Student: The target is a type II toxin-antitoxin system RelE/ParE family toxin from Eggerthellaceae: MTGEEARPYQVLLTEGAKQTYKRIPSGKALNRIDRMLDVLDTVPDIGSVYRPLYEAATPPFELKVVYADRYGIYYRVLEEIGQVHVYYIEDQRRDPLNRFSC

The starting antibody Fv, with heavy (HC) and light (LC) chains each numbered sequentially, is: VH: QVQLVQSGAEVKKPGASVKVSCKASGYTFTTLLINWMRQAPGQGLEWMGWIFPKNGLTTYADKFQGRVTFTLDTSISTAYMELSRLRSDDTAVYYCARGLGPRVYLAYWGQGTLVTVSS VL: DVVMTQSPLSLPVTLGQPASISCRSSQSLLKSNGKNYLHWYLQKPGQSPQLLIYLASNRASGVPDRFSGSGSGTDFTLKISRVEAEDVGVYYCMQTVSDDWTFGQGTKLEIK

The predicted pose of the binder on its target:
């Protein structure tokens, strides 16, 4: 066996991300979100650096984003503690200025 | 020892489909992404997307969206790439590759599969 | 999309001499974890690509220490301190920062 083995991360959703998840009406979308969260459990490096189009939409720290159907999953990797923190799950058809609201 | 062994060369006509296999051994097949790339003659490498064998989730590069499908048979540790509506400019060597551990850089490559599309 | 530009595209080298290959990206490859998501591959004649360097400067398992990678942000260099006959082939850089991963156009290293 050569190279690094896969290692699990603990994926944790913020309360805001949980509330958004609960309001998603499509079971198909929820299935894709769940499967993408499983990828983040193992390969969190797949996310792109989120680059906001507007200064007002800039998060307080760098976020990575992956997409599941029309939903963006915005997260941070905390390597020291082996955790992935999901801050936002946002419908990409919403006005960008109304995303990421508390 | 990690190995990715691909199916043999294929000759196809325009409009047909091709399905290339990639059989993995020497690691736990479900734990790491399988990526697909291609290389046209005299050209550089293009990334086509990945599949996550644990749950079948796929991501396709924009260029191939709508024409490429990645599938699996986990019982034989095998990934498949199917490209439809073939054109002559789809002539290329197709590769599967796996990342190094949980990382996205491609440490293990299959031997390549030449697909020739000619009328 | 992130454009990767290599130079030179053709690199004839005398055996035993050093070689240097440049890779430039249209966007920064540095993520907030302090790592540059730039990787180098060698494709020897008739073979599939093989990983040489990952995350800009780390040698993959089994890669001789005459290969080294350096750079950060948008400018990266692969160096071979003493070229050997087995080093012949096409060298590619690759970025894995964006949604679509992209390769440089390749640098063909030949012994003159």
């Amino acid at each position: 066996m050569t190279g690094e083995e896969a290692r699990p991360y603990q994926v944790l959703l913020t309360e805001g991300a949980k509330q958004t998840y609960k309001r998603i009406p499509s079971g198909k979308a929820l299935n894709r979100i769940d499967r993408m969260l499983d990828v983040l459990d193992t390969v969190p490096d797949i996310g792109s650096v989120y680059r906001p189009l507007y200064e007002a939409a800039t998060p307080p720290f760098e976020l990575k984003v992956v997409y599941a159907d029309r939903y963006g999953i915005y997260y941070r990797v905390l390597e020291e503690i082996g955790q992935v923190h999901v801050y936002y799950i946002e419908d990409q058809r919403r006005d960008p200025l109304n995303r990421f609201s508390c | 020892q990690v190995q990715l062994v691909q199916s043999g060369a294929e000759v196809k006509k325009p409009g047909a489909s091709v399905k290339v296999s990639c059989k993995a051994s020497g690691y736990t097949f479900t734990t790491l992404l399988i990526n697909w790339m291609r290389q046209a003659p005299g050209q550089g490498l293009e990334w086509m997307g990945w599949i996550f064998p644990k749950n079948g989730l796929t991501t396709y590069a924009d260029k191939f969206q709508g024409r490429v499908t990645f599938t699996l048979d986990t019982s034989i540790s095998t990934a498949y790439m199917e490209l439809s509506r073939l054109r002559s400019d789809d002539t290329a060597v197709y590769y599967c590759a796996r990342g190094l551990g949980p990382r996205v850089y491609l440490a293990y490559w299959g031997q390549g599969t030449l697909v020739t599309v000619s009328s | 999309d992130v454009v990767m530009t290599q130079s030179p595209l053709s690199l004839p080298v005398t055996l035993g001499q050093p070689a240097s290959i440049s890779c430039r990206s249209s966007q920064s490859l540095l993520k907030s974890n302090g790592k540059n998501y730039l990787h180098w591959y060698l494709q020897k004649p008739g073979q599939s690509p093989q990983l040489l360097i990952y995350l800009a400067s780390n040698r993959a398992s089994g890669v001789p220490d005459r290969f080294s990678g350096s750079g950060s942000g948008t400018d990266f260099t692969l160096k071979i301190s003493r070229v050997e006959a087995e080093d012949v082939g096409v060298y590619y850089c690759m970025q894995t920062v964006s949604d679509d991963w992209t390769f440089g156009q390749g640098t063909k290293l030949e012994i003159k």

Tutor: All structures and binding changes here are computed predictions, not laboratory measurements.

Student: HC Pro102 only grazes target Glu4, Glu5, Ala6, Thr42, Val43 and Asp45. Is predicted binding lower or higher after HC P102S?

Tutor: Higher, making this the best design so far. HC Ser102 hydrogen-bonds to the backbone of target Arg7 and Thr42, and LC Trp101 gains contact with target Ile46. Serine probably helps by supplying hydrogen-bond donors, which proline lacks.

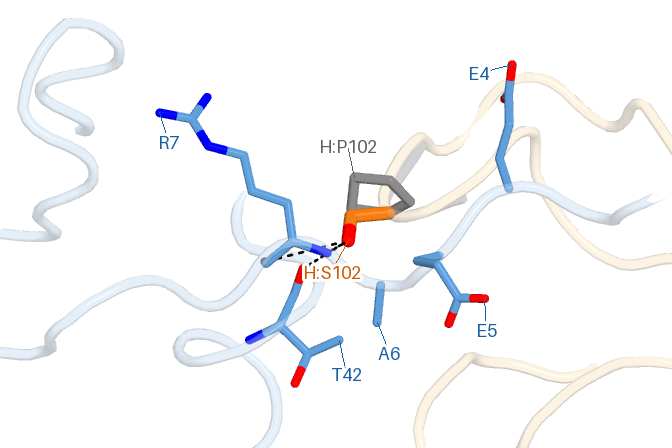
HC P102S near target Ala6, Arg7 and Thr42, with the old side chain gray, the new one orange and target residues blue. Only one of the repeated predictions is pictured each time, with dashes for its possible hydrogen bonds; the text counts only contacts that most of the models share.

Student: What is the expected outcome of HC S102L, replacing the serine that makes those backbone bonds?

Tutor: Probably diminished binding, so serine stays. Leucine rests against target Ala6 and Thr42 without the hydrogen bonds. That packing apparently cannot compensate, even with a new salt bridge from HC Lys54 to target Asp38.

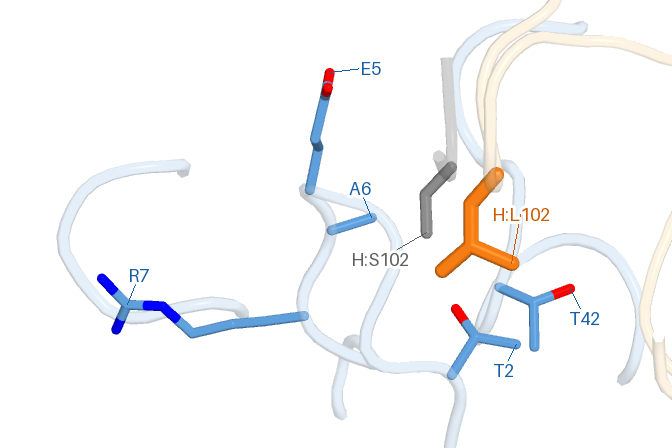
HC S102L beside target Ala6, Arg7 and Thr42.

Student: HC Phe52 lies against target Asp38 and Val39. Is HC F52K a neutral change?

Tutor: No, it is predicted to be highly detrimental, and we keep phenylalanine. No reliable binding arrangement emerges. Lysine might seem suited to the aspartate, but a flexible, charged side chain probably covers the hydrophobic valine poorly.

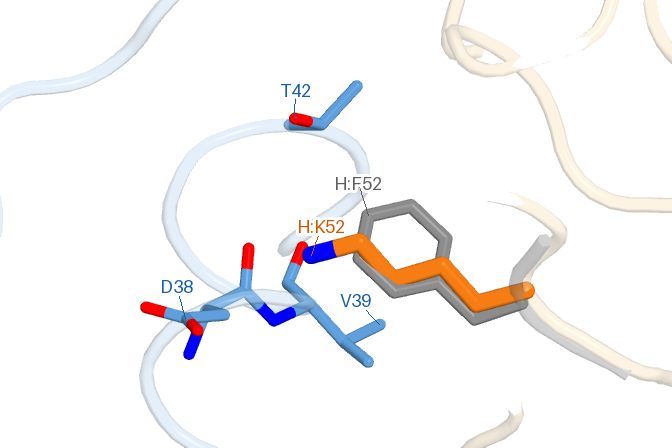
HC F52K laid onto the earlier design's pose, with target Asp38, Val39 and Thr42.

Student: HC Gly101 brushes target Glu4 and Glu5, while HC Ser102 bonds to target Arg7 and Thr42. Is HC G101P+S102N harmful or helpful to the complex?

Tutor: Helpful in the prediction, and both changes carry forward. Proline fits against target Gly3, Glu4 and Glu5, while asparagine keeps the backbone bonds and adds packing with target Ala6. HC Arg98 and Tyr108 also engage target Glu4. Proline may stiffen the loop, but this design cannot separate the two contributions.

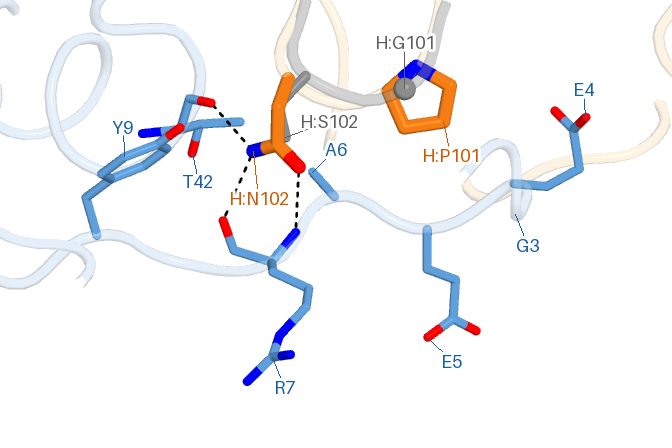
HC G101P+S102N with target Gly3 through Arg7 and Thr42.

Student: HC Leu33 sits against target Val43. Does binding get worse or better with HC L33Q?

Tutor: Much worse, the prediction says, so leucine stays. The complex is too uncertain to read contacts from, but a polar amide is probably a poor partner for that nonpolar surface.

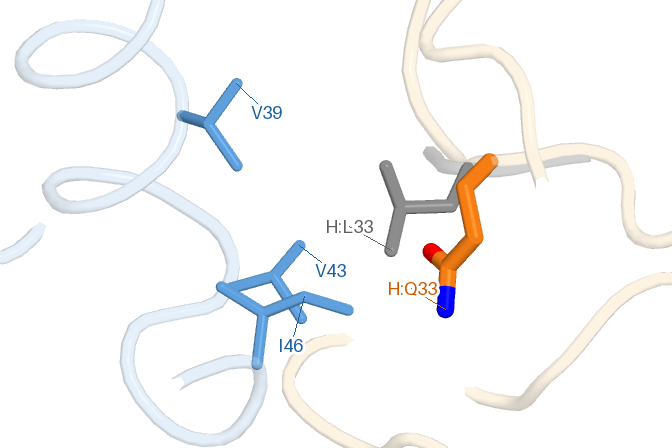
HC L33Q with target Val39, Val43 and Ile46.

Student: HC Val104 contacts target Asp45 and Ile46. Is modelled binding lower or higher after HC V104T?

Tutor: Neither; it is essentially the same, and we keep valine. Threonine touches the same residues, suggesting that their shared branched shape is what counts here.

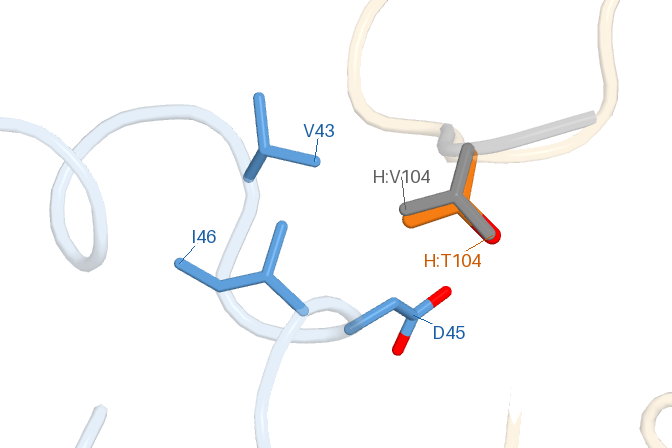
HC V104T beside target Val43, Asp45 and Ile46.

Student: HC Asn102 touches target Ala6 and bonds to the backbone of target Arg7 and Thr42. What should we expect from HC N102S?

Tutor: Probably diminished binding. Serine keeps those bonds and leans on target Arg7, while HC Leu32 takes over the packing with target Ala6. Since HC Pro101 is unchanged, asparagine earns its place, perhaps through its longer reach.

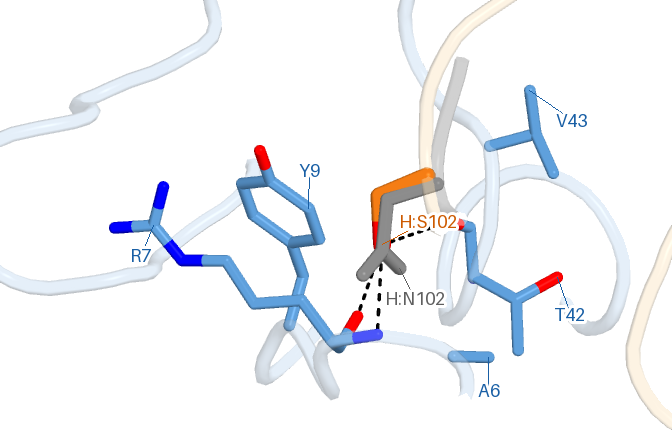
HC N102S with target Ala6, Arg7, Tyr9 and Thr42.

Student: Is HC N102G, which removes that same asparagine side chain entirely, neutral?

Tutor: No, it is predicted to be detrimental, so asparagine stays. Glycine only skims target Ala6, Thr42, Val43 and Asp45. HC Pro101 gains contact with target Ala6, but the lost hydrogen bonds probably matter more.

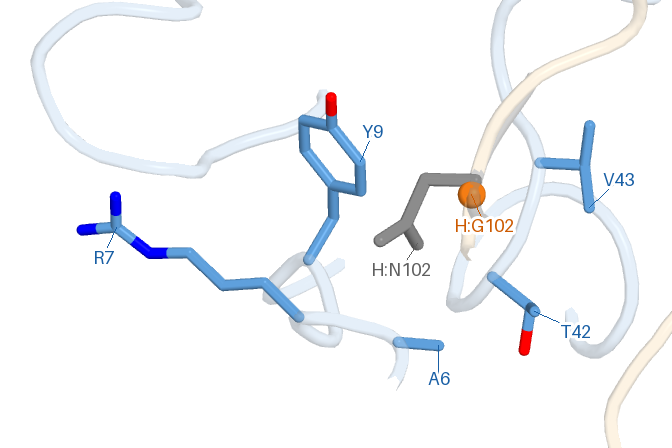
HC N102G near target Ala6, Arg7, Thr42 and Val43.

Student: HC Arg103 forms salt bridges with target Asp45 and Glu79. Is HC R103K harmful or helpful?

Tutor: Neither; it is predicted to be roughly neutral, and arginine remains. Lysine makes only glancing contact with target Val43 and Asp45. The bridges therefore seem dispensable, at least while the positive charge is retained.

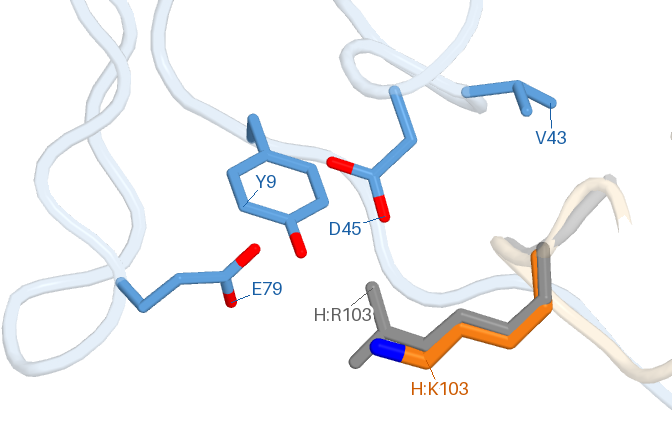
HC R103K with target Tyr9, Val43, Asp45 and Glu79.

Student: HC Leu32 hardly reaches target Glu4 and Ala6. Does predicted binding get worse or better with HC L32F?

Tutor: Better, most likely, and this becomes the best design so far. Phenylalanine also touches those residues only lightly, so the contacts do not explain the gain.

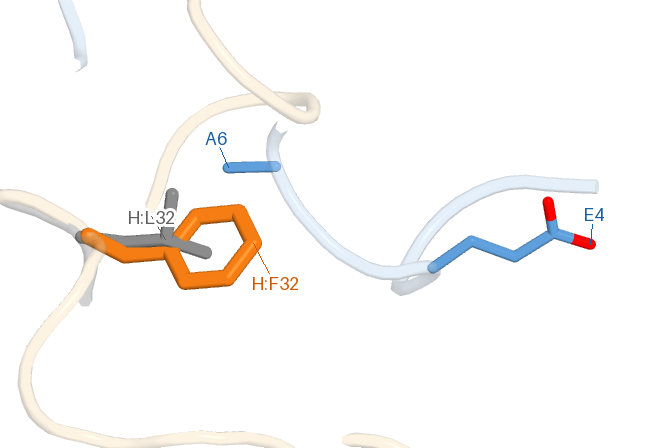
HC L32F near target Glu4 and Ala6.

Student: LC Lys31 hydrogen-bonds to the backbone of target Gly47 and lies against target Val49 and Lys64. Is binding lower or higher after LC K31D?

Tutor: Higher in the prediction, so aspartate carries forward. LC Lys35 now forms a salt bridge with target Glu79, while HC Tyr105 and the LC Leu30 backbone hydrogen-bond to target Asp45 and Arg51, respectively. Relieving repulsion between the lysines may help, although aspartate has its own like-charged neighbor, target Glu62.

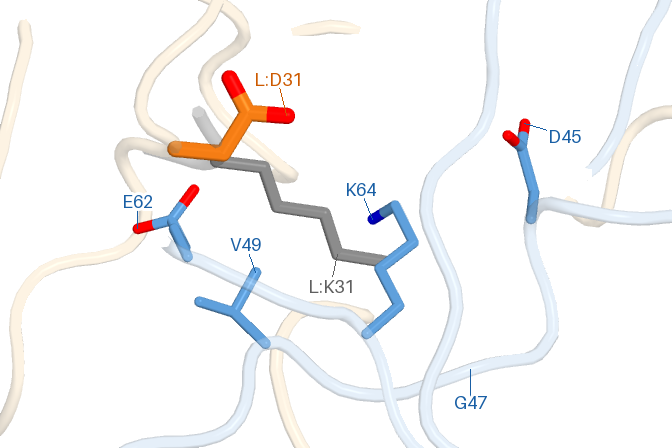
LC K31D with target Gly47, Val49, Glu62 and Lys64.

Student: HC Asn55 packs and hydrogen-bonds with target Arg35, which HC Gly56 just brushes. What is the expected outcome of HC N55Q+G56Y?

Tutor: Probably diminished binding, so neither is kept. Glutamine gains a bond to target Asp38 but loses the one to the backbone of target Arg35, and tyrosine adds little contact. HC Trp50 also loses its packing with target Met36 and Val39. Either change could be unsettling this patch.

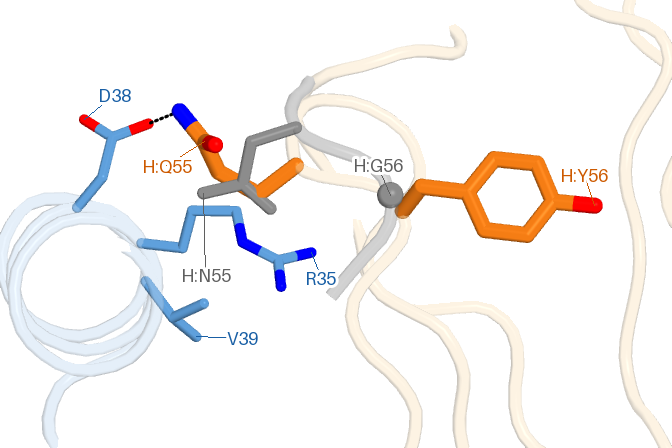
HC N55Q+G56Y beside target Arg35, Asp38 and Val39.

Student: HC Phe52 now covers target Val39 and Thr42, and HC Tyr108 has no consistent target contact. Is HC F52H+Y108H neutral?

Tutor: No, it is predicted to be detrimental and is set aside. HC His52 still touches target Val39 and hydrogen-bonds to target Thr42, while HC His108 bonds to target Glu4. However, HC Trp50 loses target Met36 and Val39, and HC Arg103 loses its bridge to target Asp45. Poorer hydrophobic packing is a plausible cause, though neither change is isolated.

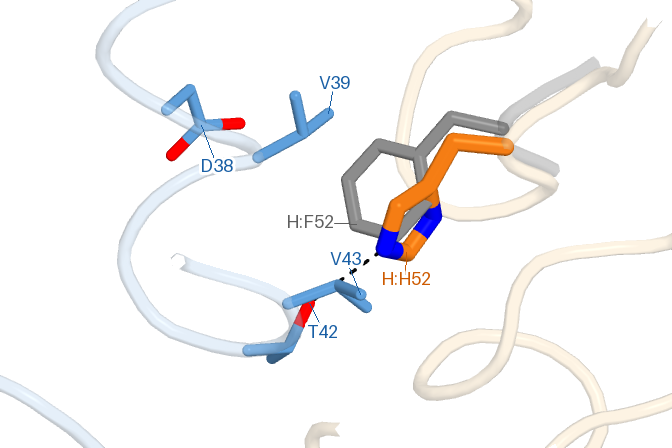
HC F52H with target Asp38, Val39, Thr42 and Val43.

Student: Is HC F52R, replacing that same ring over target Val39 and Thr42, harmful or helpful?

Tutor: Very harmful, by prediction, so phenylalanine stays. As with lysine, the antibody cannot be placed with confidence, suggesting that this spot tolerates long, positively charged side chains poorly.

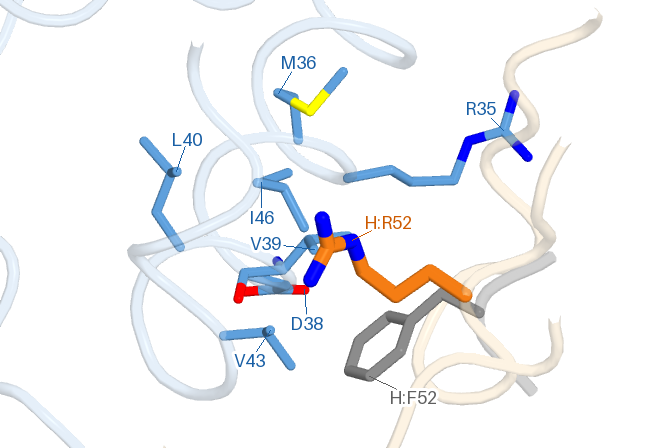
HC F52R laid onto the earlier design's pose, near target Met36, Asp38, Val39 and Val43.

Student: HC Leu57 rests on target Arg35 and Met36, and LC Ser32 packs and hydrogen-bonds with target Glu62. Does predicted binding get worse or better with HC L57F + LC S32Y?

Tutor: Most likely neither, so the best design so far stands. Phenylalanine additionally reaches target Arg32. Tyrosine adds contact with target Lys64 and Arg76 and bonds to the backbone of target Val77. Losses may offset this, as HC Trp50 leaves target Met36 and LC Leu30 loses its bond to target Arg51.

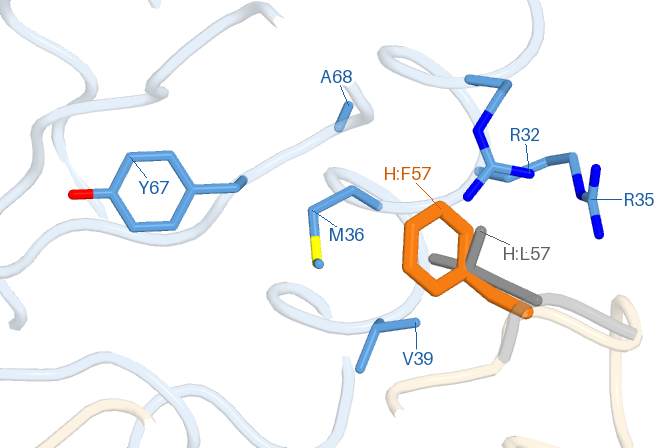
HC L57F with target Arg32, Arg35 and Met36.

Student: Is modelled binding lower or higher after LC S32T, at that same serine beside target Glu62?

Tutor: Essentially the same, and serine stays. Threonine trades the hydrogen bonds for packing against target Val49, Glu62 and Leu63. LC Asp31 gains a salt bridge to target Lys64, while HC Tyr105 and LC Leu30 lose their hydrogen bonds. The exchanges seem to balance.

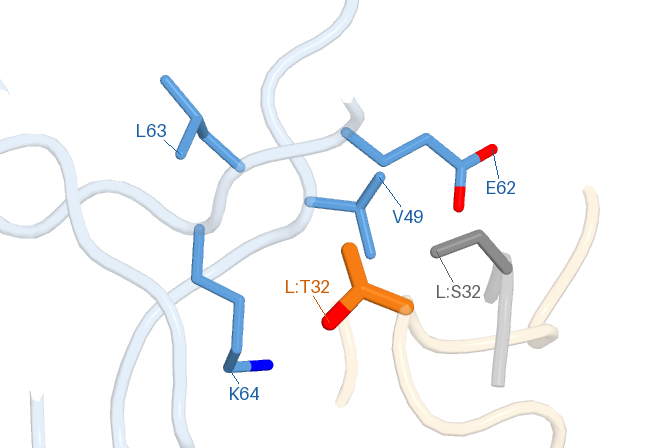
LC S32T with target Val49, Glu62, Leu63 and Lys64.

Student: HC Arg98 has no persistent target contact in the best design so far. What is the expected outcome of HC R98Y?

Tutor: Probably diminished binding, so arginine remains. Tyrosine finds no stable partner either. HC Arg103 loses its bonds to target Tyr9, Asp45 and Glu79, while LC Asp31, Asn33 and Lys35 gain polar contacts. Because HC R103K tolerates losing the salt bridges, a broader shift of the loop may be responsible.

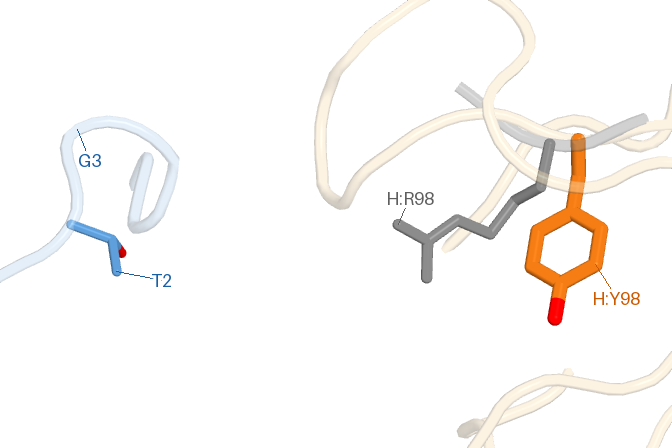
HC R98Y with target Thr2 and Gly3.

Student: Which design is best overall?

Tutor: The one carrying HC L32F+G101P+P102N and LC K31D relative to the start. It is predicted to bind far better than the starting design, with a confidently modelled interface. Its sequence is: VH: QVQLVQSGAEVKKPGASVKVSCKASGYTFTTFLINWMRQAPGQGLEWMGWIFPKNGLTTYADKFQGRVTFTLDTSISTAYMELSRLRSDDTAVYYCARGLPNRVYLAYWGQGTLVTVSS VL: DVVMTQSPLSLPVTLGQPASISCRSSQSLLDSNGKNYLHWYLQKPGQSPQLLIYLASNRASGVPDRFSGSGSGTDFTLKISRVEAEDVGVYYCMQTVSDDWTFGQGTKLEIK

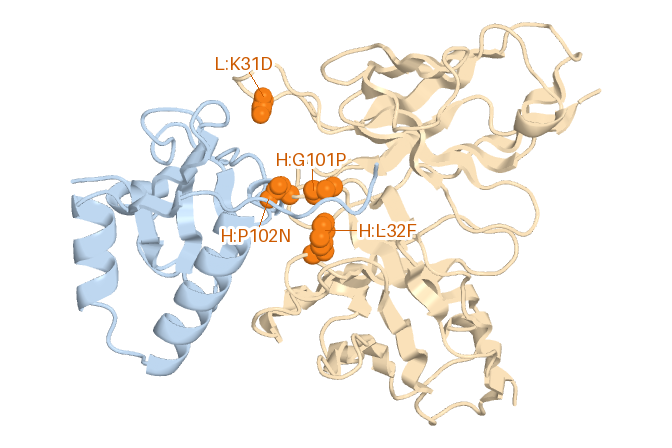
The final complex, with the target pale blue, the binder pale orange and side chains that differ from the start as orange spheres.

Student: What does this target want from a binder?

Tutor: The predictions favor hydrophobic cover over target Met36, Val39, Val43 and Ile46, supplied by HC Leu33, Trp50, Phe52, Leu57 and Val104. At HC position 102, they favor a compact polar side chain that bonds to the backbone of target Arg7 and Thr42, with asparagine doing best beside HC Pro101. Phenylalanine is preferred to leucine at HC position 32, where it rests on target Ala6 in the final model.

Near target Lys64, aspartate is favored over lysine at LC position 31. Conservative changes appear tolerated at HC positions 103 and 104 and LC position 32.

The predictions argue most strongly against positive charge at HC position 52 and glutamine at HC position 33. They also discourage giving up the hydrogen bonds at HC position 102, or assuming that a residue like HC Arg98 is free to change because it makes no lasting contact with the target.